# Nanobody substitutions at the interface with a CdiI immunity protein

The target was a CdiI immunity protein domain-containing protein from Actinomycetes.

Target sequence: MIDEEFSAALRAYHEAWHQYRYDPARQRGEAVLKQRFLAAVGSERGPELWAAIRALQAEADRVPDLGGPLTNYIDAIYAWAATHPEVDPSEMRAIIDPLIFNHR

Starting nanobody, numbered sequentially along the chain: QVQLVETGGGLVQPGGSLRLSCTASGFWFHDYSMNWVRQAPGKGLEWLSSISDEEGALLYADSVKGRFTISRDNAKNTLYLQMNSLQPDDTAVYFCAKIVLDGSYLYEVYWGQGTQVTVSS

Computed backbone of the complex, before any changes:
């Protein structure tokens, strides 16, 4: 069963990450990204949702990248993503895009 | 249509070994990476290991590295998981999984029915 609130939070996180990444006046640091996320989601649920997103990111980061073809890592990271059926598959890119970008 | 059938589970004492098999049909097995995932009682799914379609690139979760070995026999359309040094925490239903990626970051998961592994303590 999809957790609609968490999936929507991931969508907001991905949008905030995108705006943060490509802001020509960008300030740096996780706190700036968190502030953008909280502005989008609100202070009532935002802190808990942020913490849950960070925990999911930490789990994904433990999937090993041993070098070689990028497709090997991509296959494994999506096998990991499949272990979270509560996340709408279309919103998992909020976790996966930064990981793939950094492995380029 | 894709079918995955896991076998080889059972009851084993701590320190023991088991070898799981997953027989695949309905797709070109050799063209796809294959995966093992488990679900312990009352817990979520845990990714364990992946094997690529080429040269046998092998990835393992830290929790099983050094104890479990993934392998495949493409001529038999069969995926394997050799499990050594089993402990009570390894008690779970074990699934093989095929992931199909859409080029737009969408994915579909095909699971088998799973096979129960019980490590008595």
């Amino acid at each position: 069963m999809i957790d609609e609130e968490f999936s929507a939070a991931l969508r907001a996180y991905h949008e905030a990450w995108h705006q943060y990444r490509y802001d020509p006046a960008r300030q740096r640091g996780e706190a700036v990204l968190k502030q953008r996320f909280l502005a989008a989601v609100g202070s009532e649920r935002g802190p808990e949702l942020w913490a849950a997103i960070r925990a999911l990111q930490a789990e994904a980061d433990r999937v090993p990248d041993l070098g070689g073809p990028l497709t090997n890592y991509i296959d494994a990271i999506y096998a990991w993503a499949a272990t979270h059926p509560e996340v709408d598959p279309s919103e998992m890119r909020a976790i996966i895009d930064p990981l793939i970008f950094n492995h380029r | 249509q894709v079918q995955l059938v896991e076998t080889g589970g059972g009851l084993v004492q701590p320190g023991g070994s088991l070898r799981l098999s997953c027989t695949a049909s309905g797709f070109w097995f050799h063209d796809y990476s294959m995966n093992w995932v488990r679900q312990a009682p009352g817990k979520g799914l845990e990714w364990l290991s992946s094997i690529s379609d080429e040269e046998g690139a092998l990835l393992y979760a830290d929790s099983v590295k050094g104890r479990f070995t993934i392998s495949r026999d493409n001529a038999k359309n069969t995926l394997y998981l050799q499990m050594n040094s089993l402990q009570p925490d390894d008690t779970a239903v074990y699934f093989c999984a095929k992931i199909v990626l859409d080029g737009s970051y969408l994915y579909e998961v095909y699971w088998g029915q799973g096979t129960q592994v019980t490590v008595s303590s």

All structures and binding outcomes described here were computed by a predictive model rather than measured.

## CDR2 and CDR3 side chains

Trial 1 introduced L59W/L101I into the starting nanobody, and predicted binding was greatly reduced. L59 in CDR2 had rested against target P64 and L66, and L101 in CDR3 against target Y78. The variant could not be placed reliably on the target, and neither substitution could be singled out as the cause.

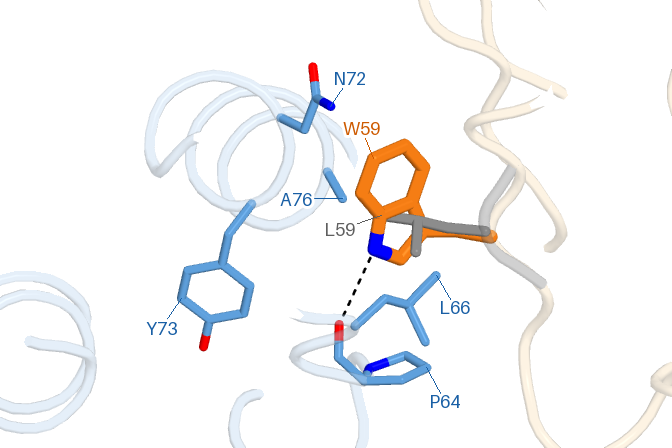
L59W near target P64, L66, N72, Y73 and A76, with the old side chain in gray, the new one in orange and target residues in blue. Throughout, dashed lines are the polar contacts of just the one model drawn; the text counts only contacts that most of the models share.

Trial 2 tested S52D/L106A, again on the starting design. Predicted binding was sharply reduced. S52 in CDR2 had grazed target N72, while L106 in CDR3 had leaned on target S90. No dependable arrangement of the complex emerged, leaving no new contacts to explain the loss.

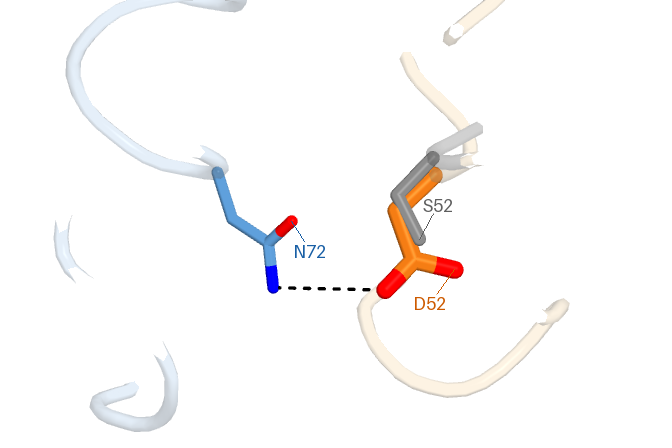
S52D beside target N72.

In trial 3, L106D alone greatly improved predicted binding. The leucine's contact with target S90 gave way to a glancing one between the aspartate and target P89. Added packing therefore did not explain the gain; a bulky hydrophobic group may simply have suited this part of CDR3 poorly. This variant became the current lead.

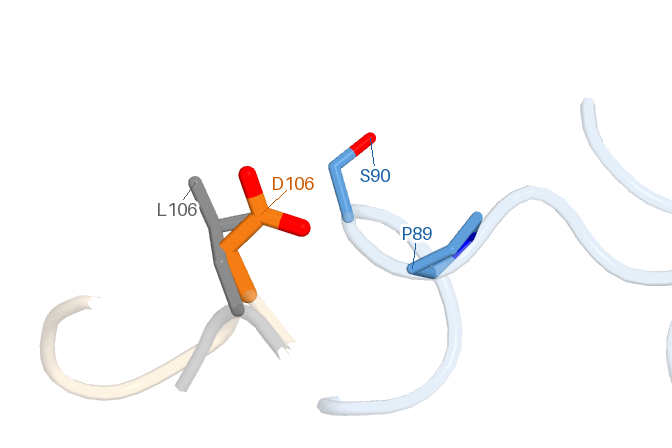
L106D with target P89 and S90.

With L59E in trial 4, predicted binding was greatly reduced relative to the current lead. The CDR2 leucine had lain against target P64 and L66, whereas the glutamate variant had no trustworthy placement. A charged group was probably a poor match for that nonpolar patch.

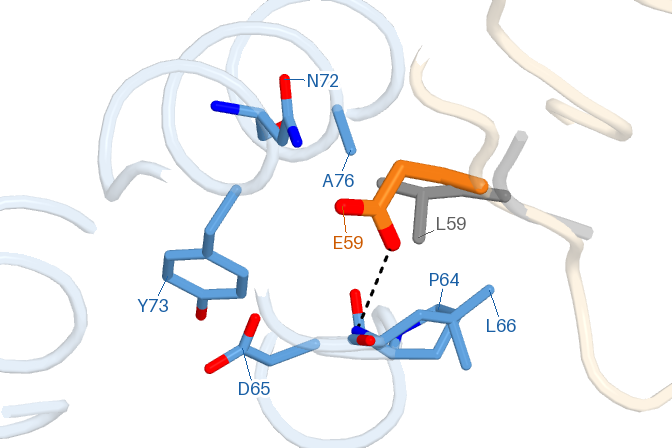
L59E among target P64, D65, L66, N72, Y73 and A76.

## CDR3 around target Y78 and P89

Trial 5 combined L101V/D106Y and reduced predicted binding. V101 kept the leucine's contact with target Y78, and Y106 settled against target P89 and S90, where aspartate had only brushed P89. The result was consistent with bulk being unwelcome at binder position 106, although the shorter side chain at 101 could also have contributed.

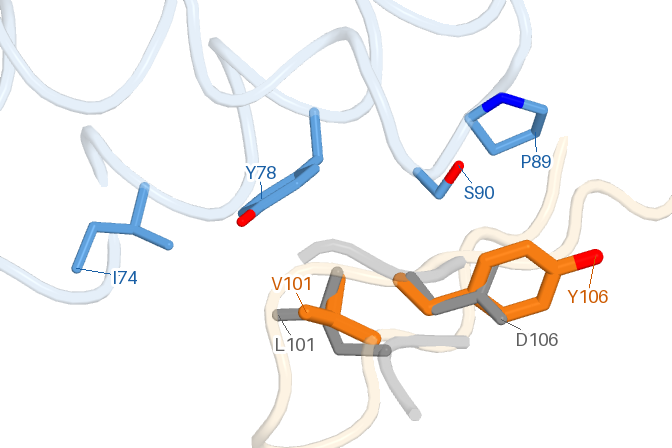
L101V/D106Y with target I74, Y78, P89 and S90.

I99L, in trial 6, also reduced predicted binding. The CDR3 isoleucine had reached both Y78 and A79 on a target helix, but leucine retained only Y78. A new contact between binder Y107 and target A82 did not compensate. Since leucine and isoleucine are isomers, the position of the branch probably mattered.

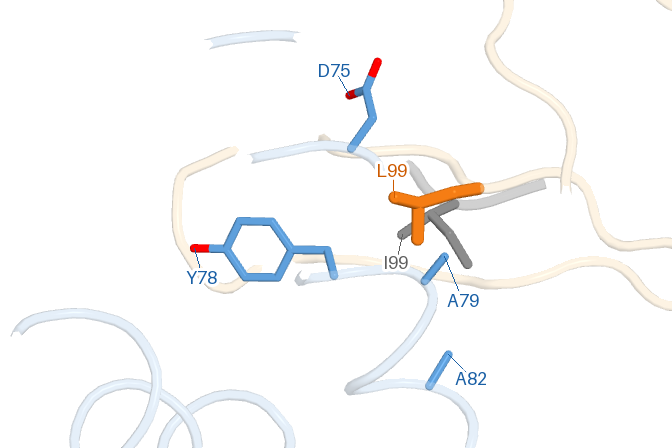
I99L alongside target D75, Y78, A79 and A82.

Predicted binding was essentially unchanged by Y107W in trial 7. The CDR3 tyrosine had sat against target Y78, A81 and P89. Tryptophan kept those partners, reached target A82 and M92, and hydrogen-bonded to the backbone of P89. The site seemed to accommodate a larger ring without rewarding it, and Y107 was retained.

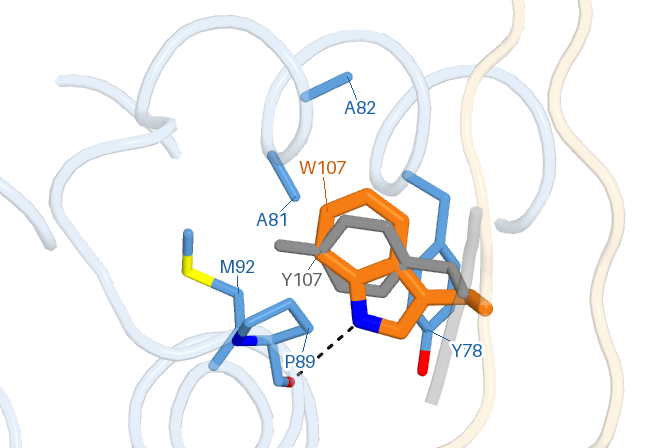
Y107W amid target Y78, A81, A82, P89 and M92.

Trial 8 made the substitution L101R, which improved predicted binding. Like leucine, arginine lay against target Y78, but it also formed a salt bridge with target D75. Its long aliphatic stem plausibly preserved the packing while delivering a positive charge to the carboxylate. The current lead now carried L101R/L106D.

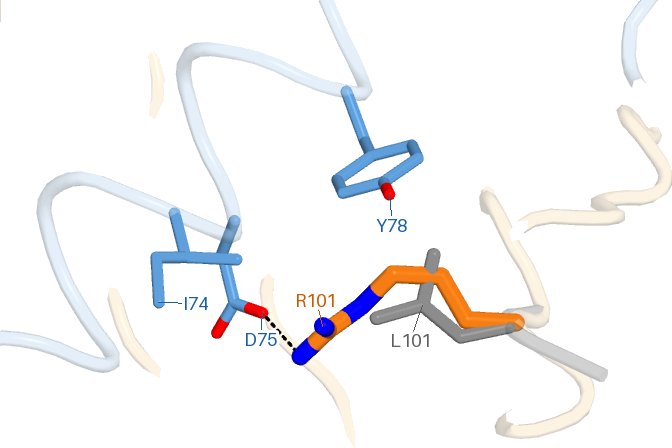
L101R next to target I74, D75 and Y78.

D106G left predicted binding about the same in trial 9. Aspartate had been in marginal contact with target P89 and S90, and glycine skimmed only P89. This suggested that the earlier gain at this position owed more to removing leucine than to adding a charge. D106 stayed.

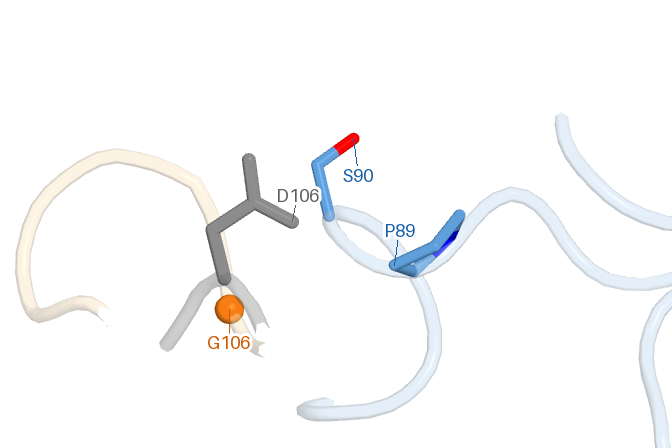
D106G near target P89 and S90.

## The CDR2 loop and the nonpolar face of CDR3

In trial 10, E55S produced no appreciable change in predicted binding. Neither glutamate nor serine at this CDR2 position made a lasting contact with the target, which fitted the neutral result. The substitution was not carried forward.

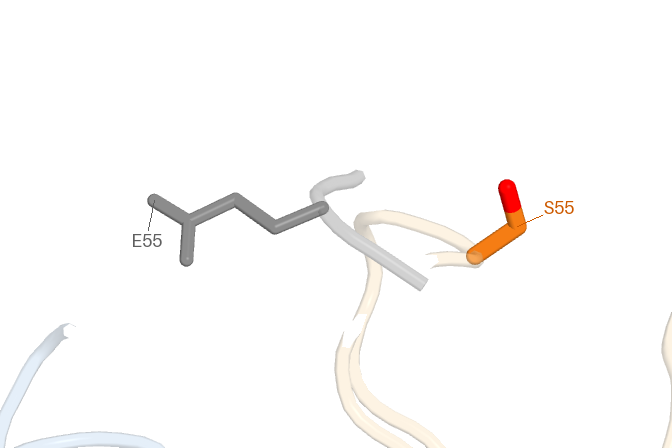
E55S, with the earlier binder overlaid on the new pose and no target residue near enough to draw.

Trial 11, Y107P, greatly reduced predicted binding. Of the tyrosine's partners on the target, proline kept Y78 and lost A81 and P89. Binder I99 also parted from target Y78, although R101 picked up target I74. Removing the aromatic ring probably left this surface poorly covered, and proline may also have distorted the CDR3 backbone.

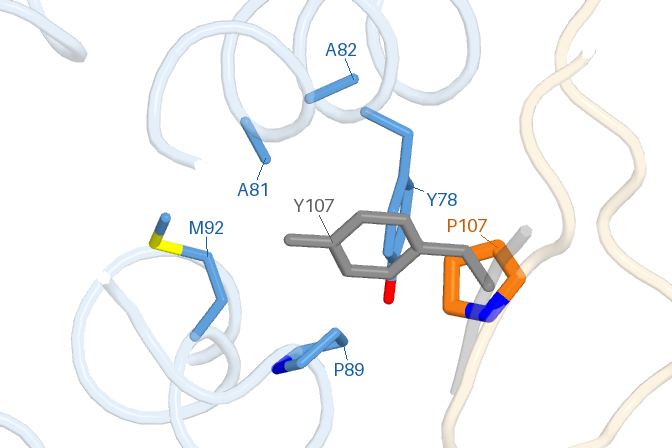
Y107P with target Y78, A81, A82, P89 and M92.

Predicted binding was strongly reduced by S52N/Y107H in trial 12. In the current lead, S52 had lightly touched target N72, and Y107 had engaged target Y78, A81 and P89. The variant's binding geometry was too uncertain to interpret. A smaller, more polar ring at 107 was a possible cause, but its effect could not be separated from that of S52N.

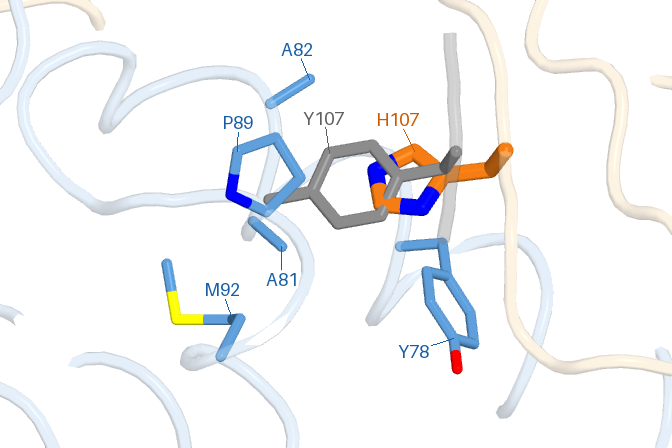
Y107H facing target Y78, A81, A82, P89 and M92.

Trial 13 tested V109I, and predicted binding was greatly reduced. Both side chains at this CDR3 position met target A82, and the variant even gained contacts from binder L59 to target L66 and from R101 to target I74. These contacts did not explain the loss, though there may have been little room for an extra carbon.

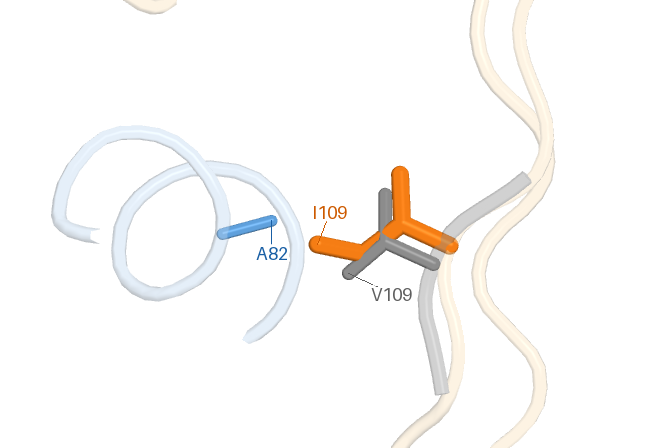
V109I beside target A82.

With I99M in trial 14, predicted binding was again much reduced. Methionine held on to target Y78 but lost A79, as leucine had. Framework L45 also lost target P85, while binder L59 gained target L66 and Y105 gained target Y78 and M92. The two replacements at 99 together suggested that isoleucine's branch near the backbone helped it fit against the helix.

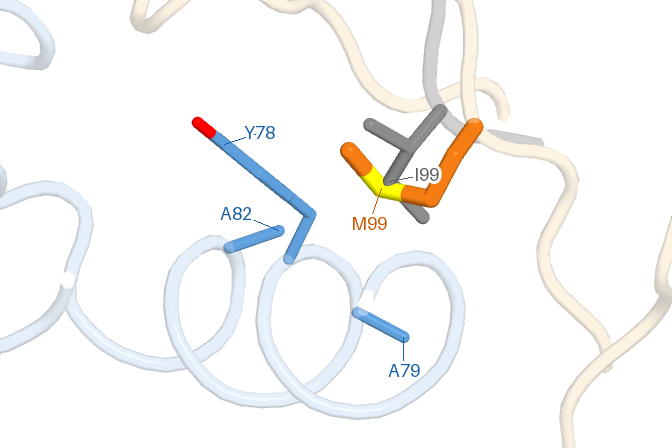
I99M with target Y78, A79 and A82.

## Polar edges of the interface

Trial 15 paired E55D/L58A in CDR2 and improved predicted binding. D55 hydrogen-bonded to target N72, where glutamate had lacked a stable partner, and binder position 58 stayed in faint contact with target L66. Further hydrogen bonds appeared from binder S52 to target N72 and from E54 to target T71, although binder D53 now lay near the similarly charged target D75. The loop appeared to have settled into a better polar fit, but neither substitution was tested alone. Both joined the current lead.

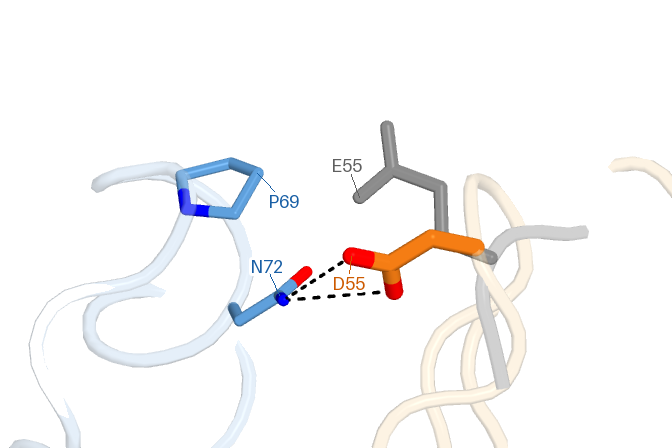
E55D near target P69 and N72.

D53H, in trial 16, left predicted binding effectively unchanged. It removed the close pairing of negative charges between CDR2 and target D75, and the histidine made only slight contact with that residue. The apparent repulsion may have cost little.

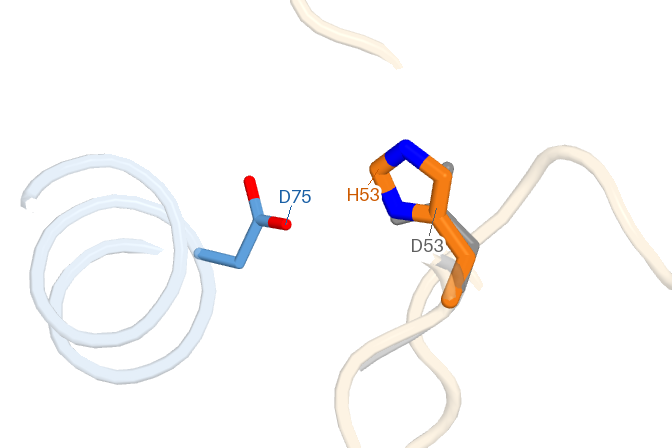
D53H beside target D75.

Predicted binding was likewise about the same with D53Y in trial 17. Tyrosine also removed the charge and merely grazed target D75, supporting the inference that this binder position was tolerant. D53 was kept.

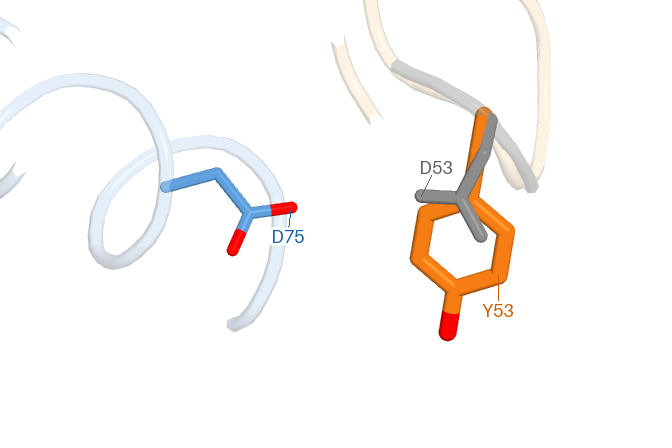
D53Y beside target D75.

Trial 18 introduced Y105V, with no clear change in predicted binding. The CDR3 tyrosine had rested on target R93, and valine contacted both S90 and R93. An aromatic ring seemed unnecessary here, but the substitution was not adopted.

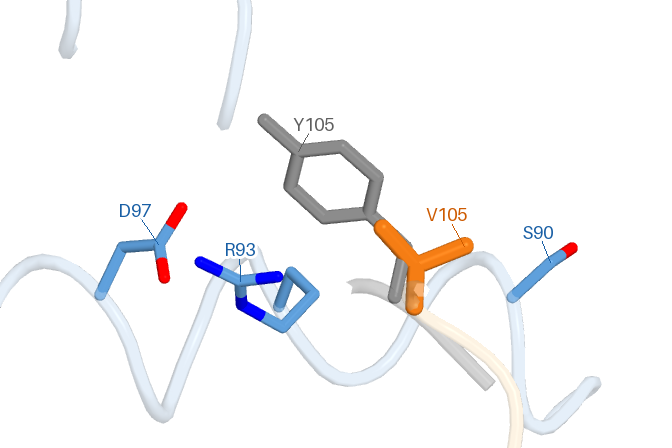
Y105V with target S90, R93 and D97.

## The interface as a whole

The best design overall came from trial 15 and carried E55D/L58A/L101R/L106D. Its predicted binding was greatly improved over the start, and its interface was modelled with confidence.

Final sequence: QVQLVETGGGLVQPGGSLRLSCTASGFWFHDYSMNWVRQAPGKGLEWLSSISDEDGAALYADSVKGRFTISRDNAKNTLYLQMNSLQPDDTAVYFCAKIVRDGSYDYEVYWGQGTQVTVSS

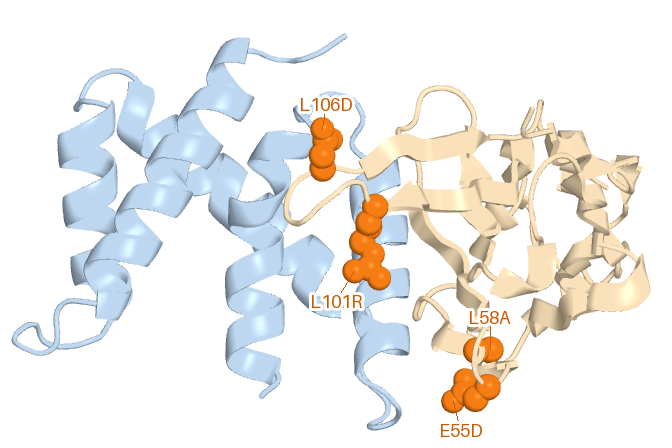
The whole final complex, with the target in pale blue, the binder in pale orange and the side chains that differ from the start as orange spheres.

The predictions favored a closely fitted nonpolar surface over target residues Y78 to T83. In the binder's CDR3, this meant isoleucine at 99, valine at 109 and a large aromatic residue, tyrosine or tryptophan, at 107. Leucine at binder position 59 suited the patch formed by target P64 and L66. Framework V37, L45, W47 and W111 extended the packing, and binder S33 hydrogen-bonded to target D75, though none of these was varied.

Around that core, the predictions favored arginine at binder position 101 to pair with target D75, a small residue such as aspartate or glycine at 106, and a CDR2 carrying D55 and A58 together, with the loop hydrogen-bonded to target T71 and N72. Binder positions 53 and 105 tolerated the replacements tried. The predictions argued against a negative charge at 59, proline at 107, a bulky hydrophobic group at 106, and even conservative changes of shape at 99 and 109.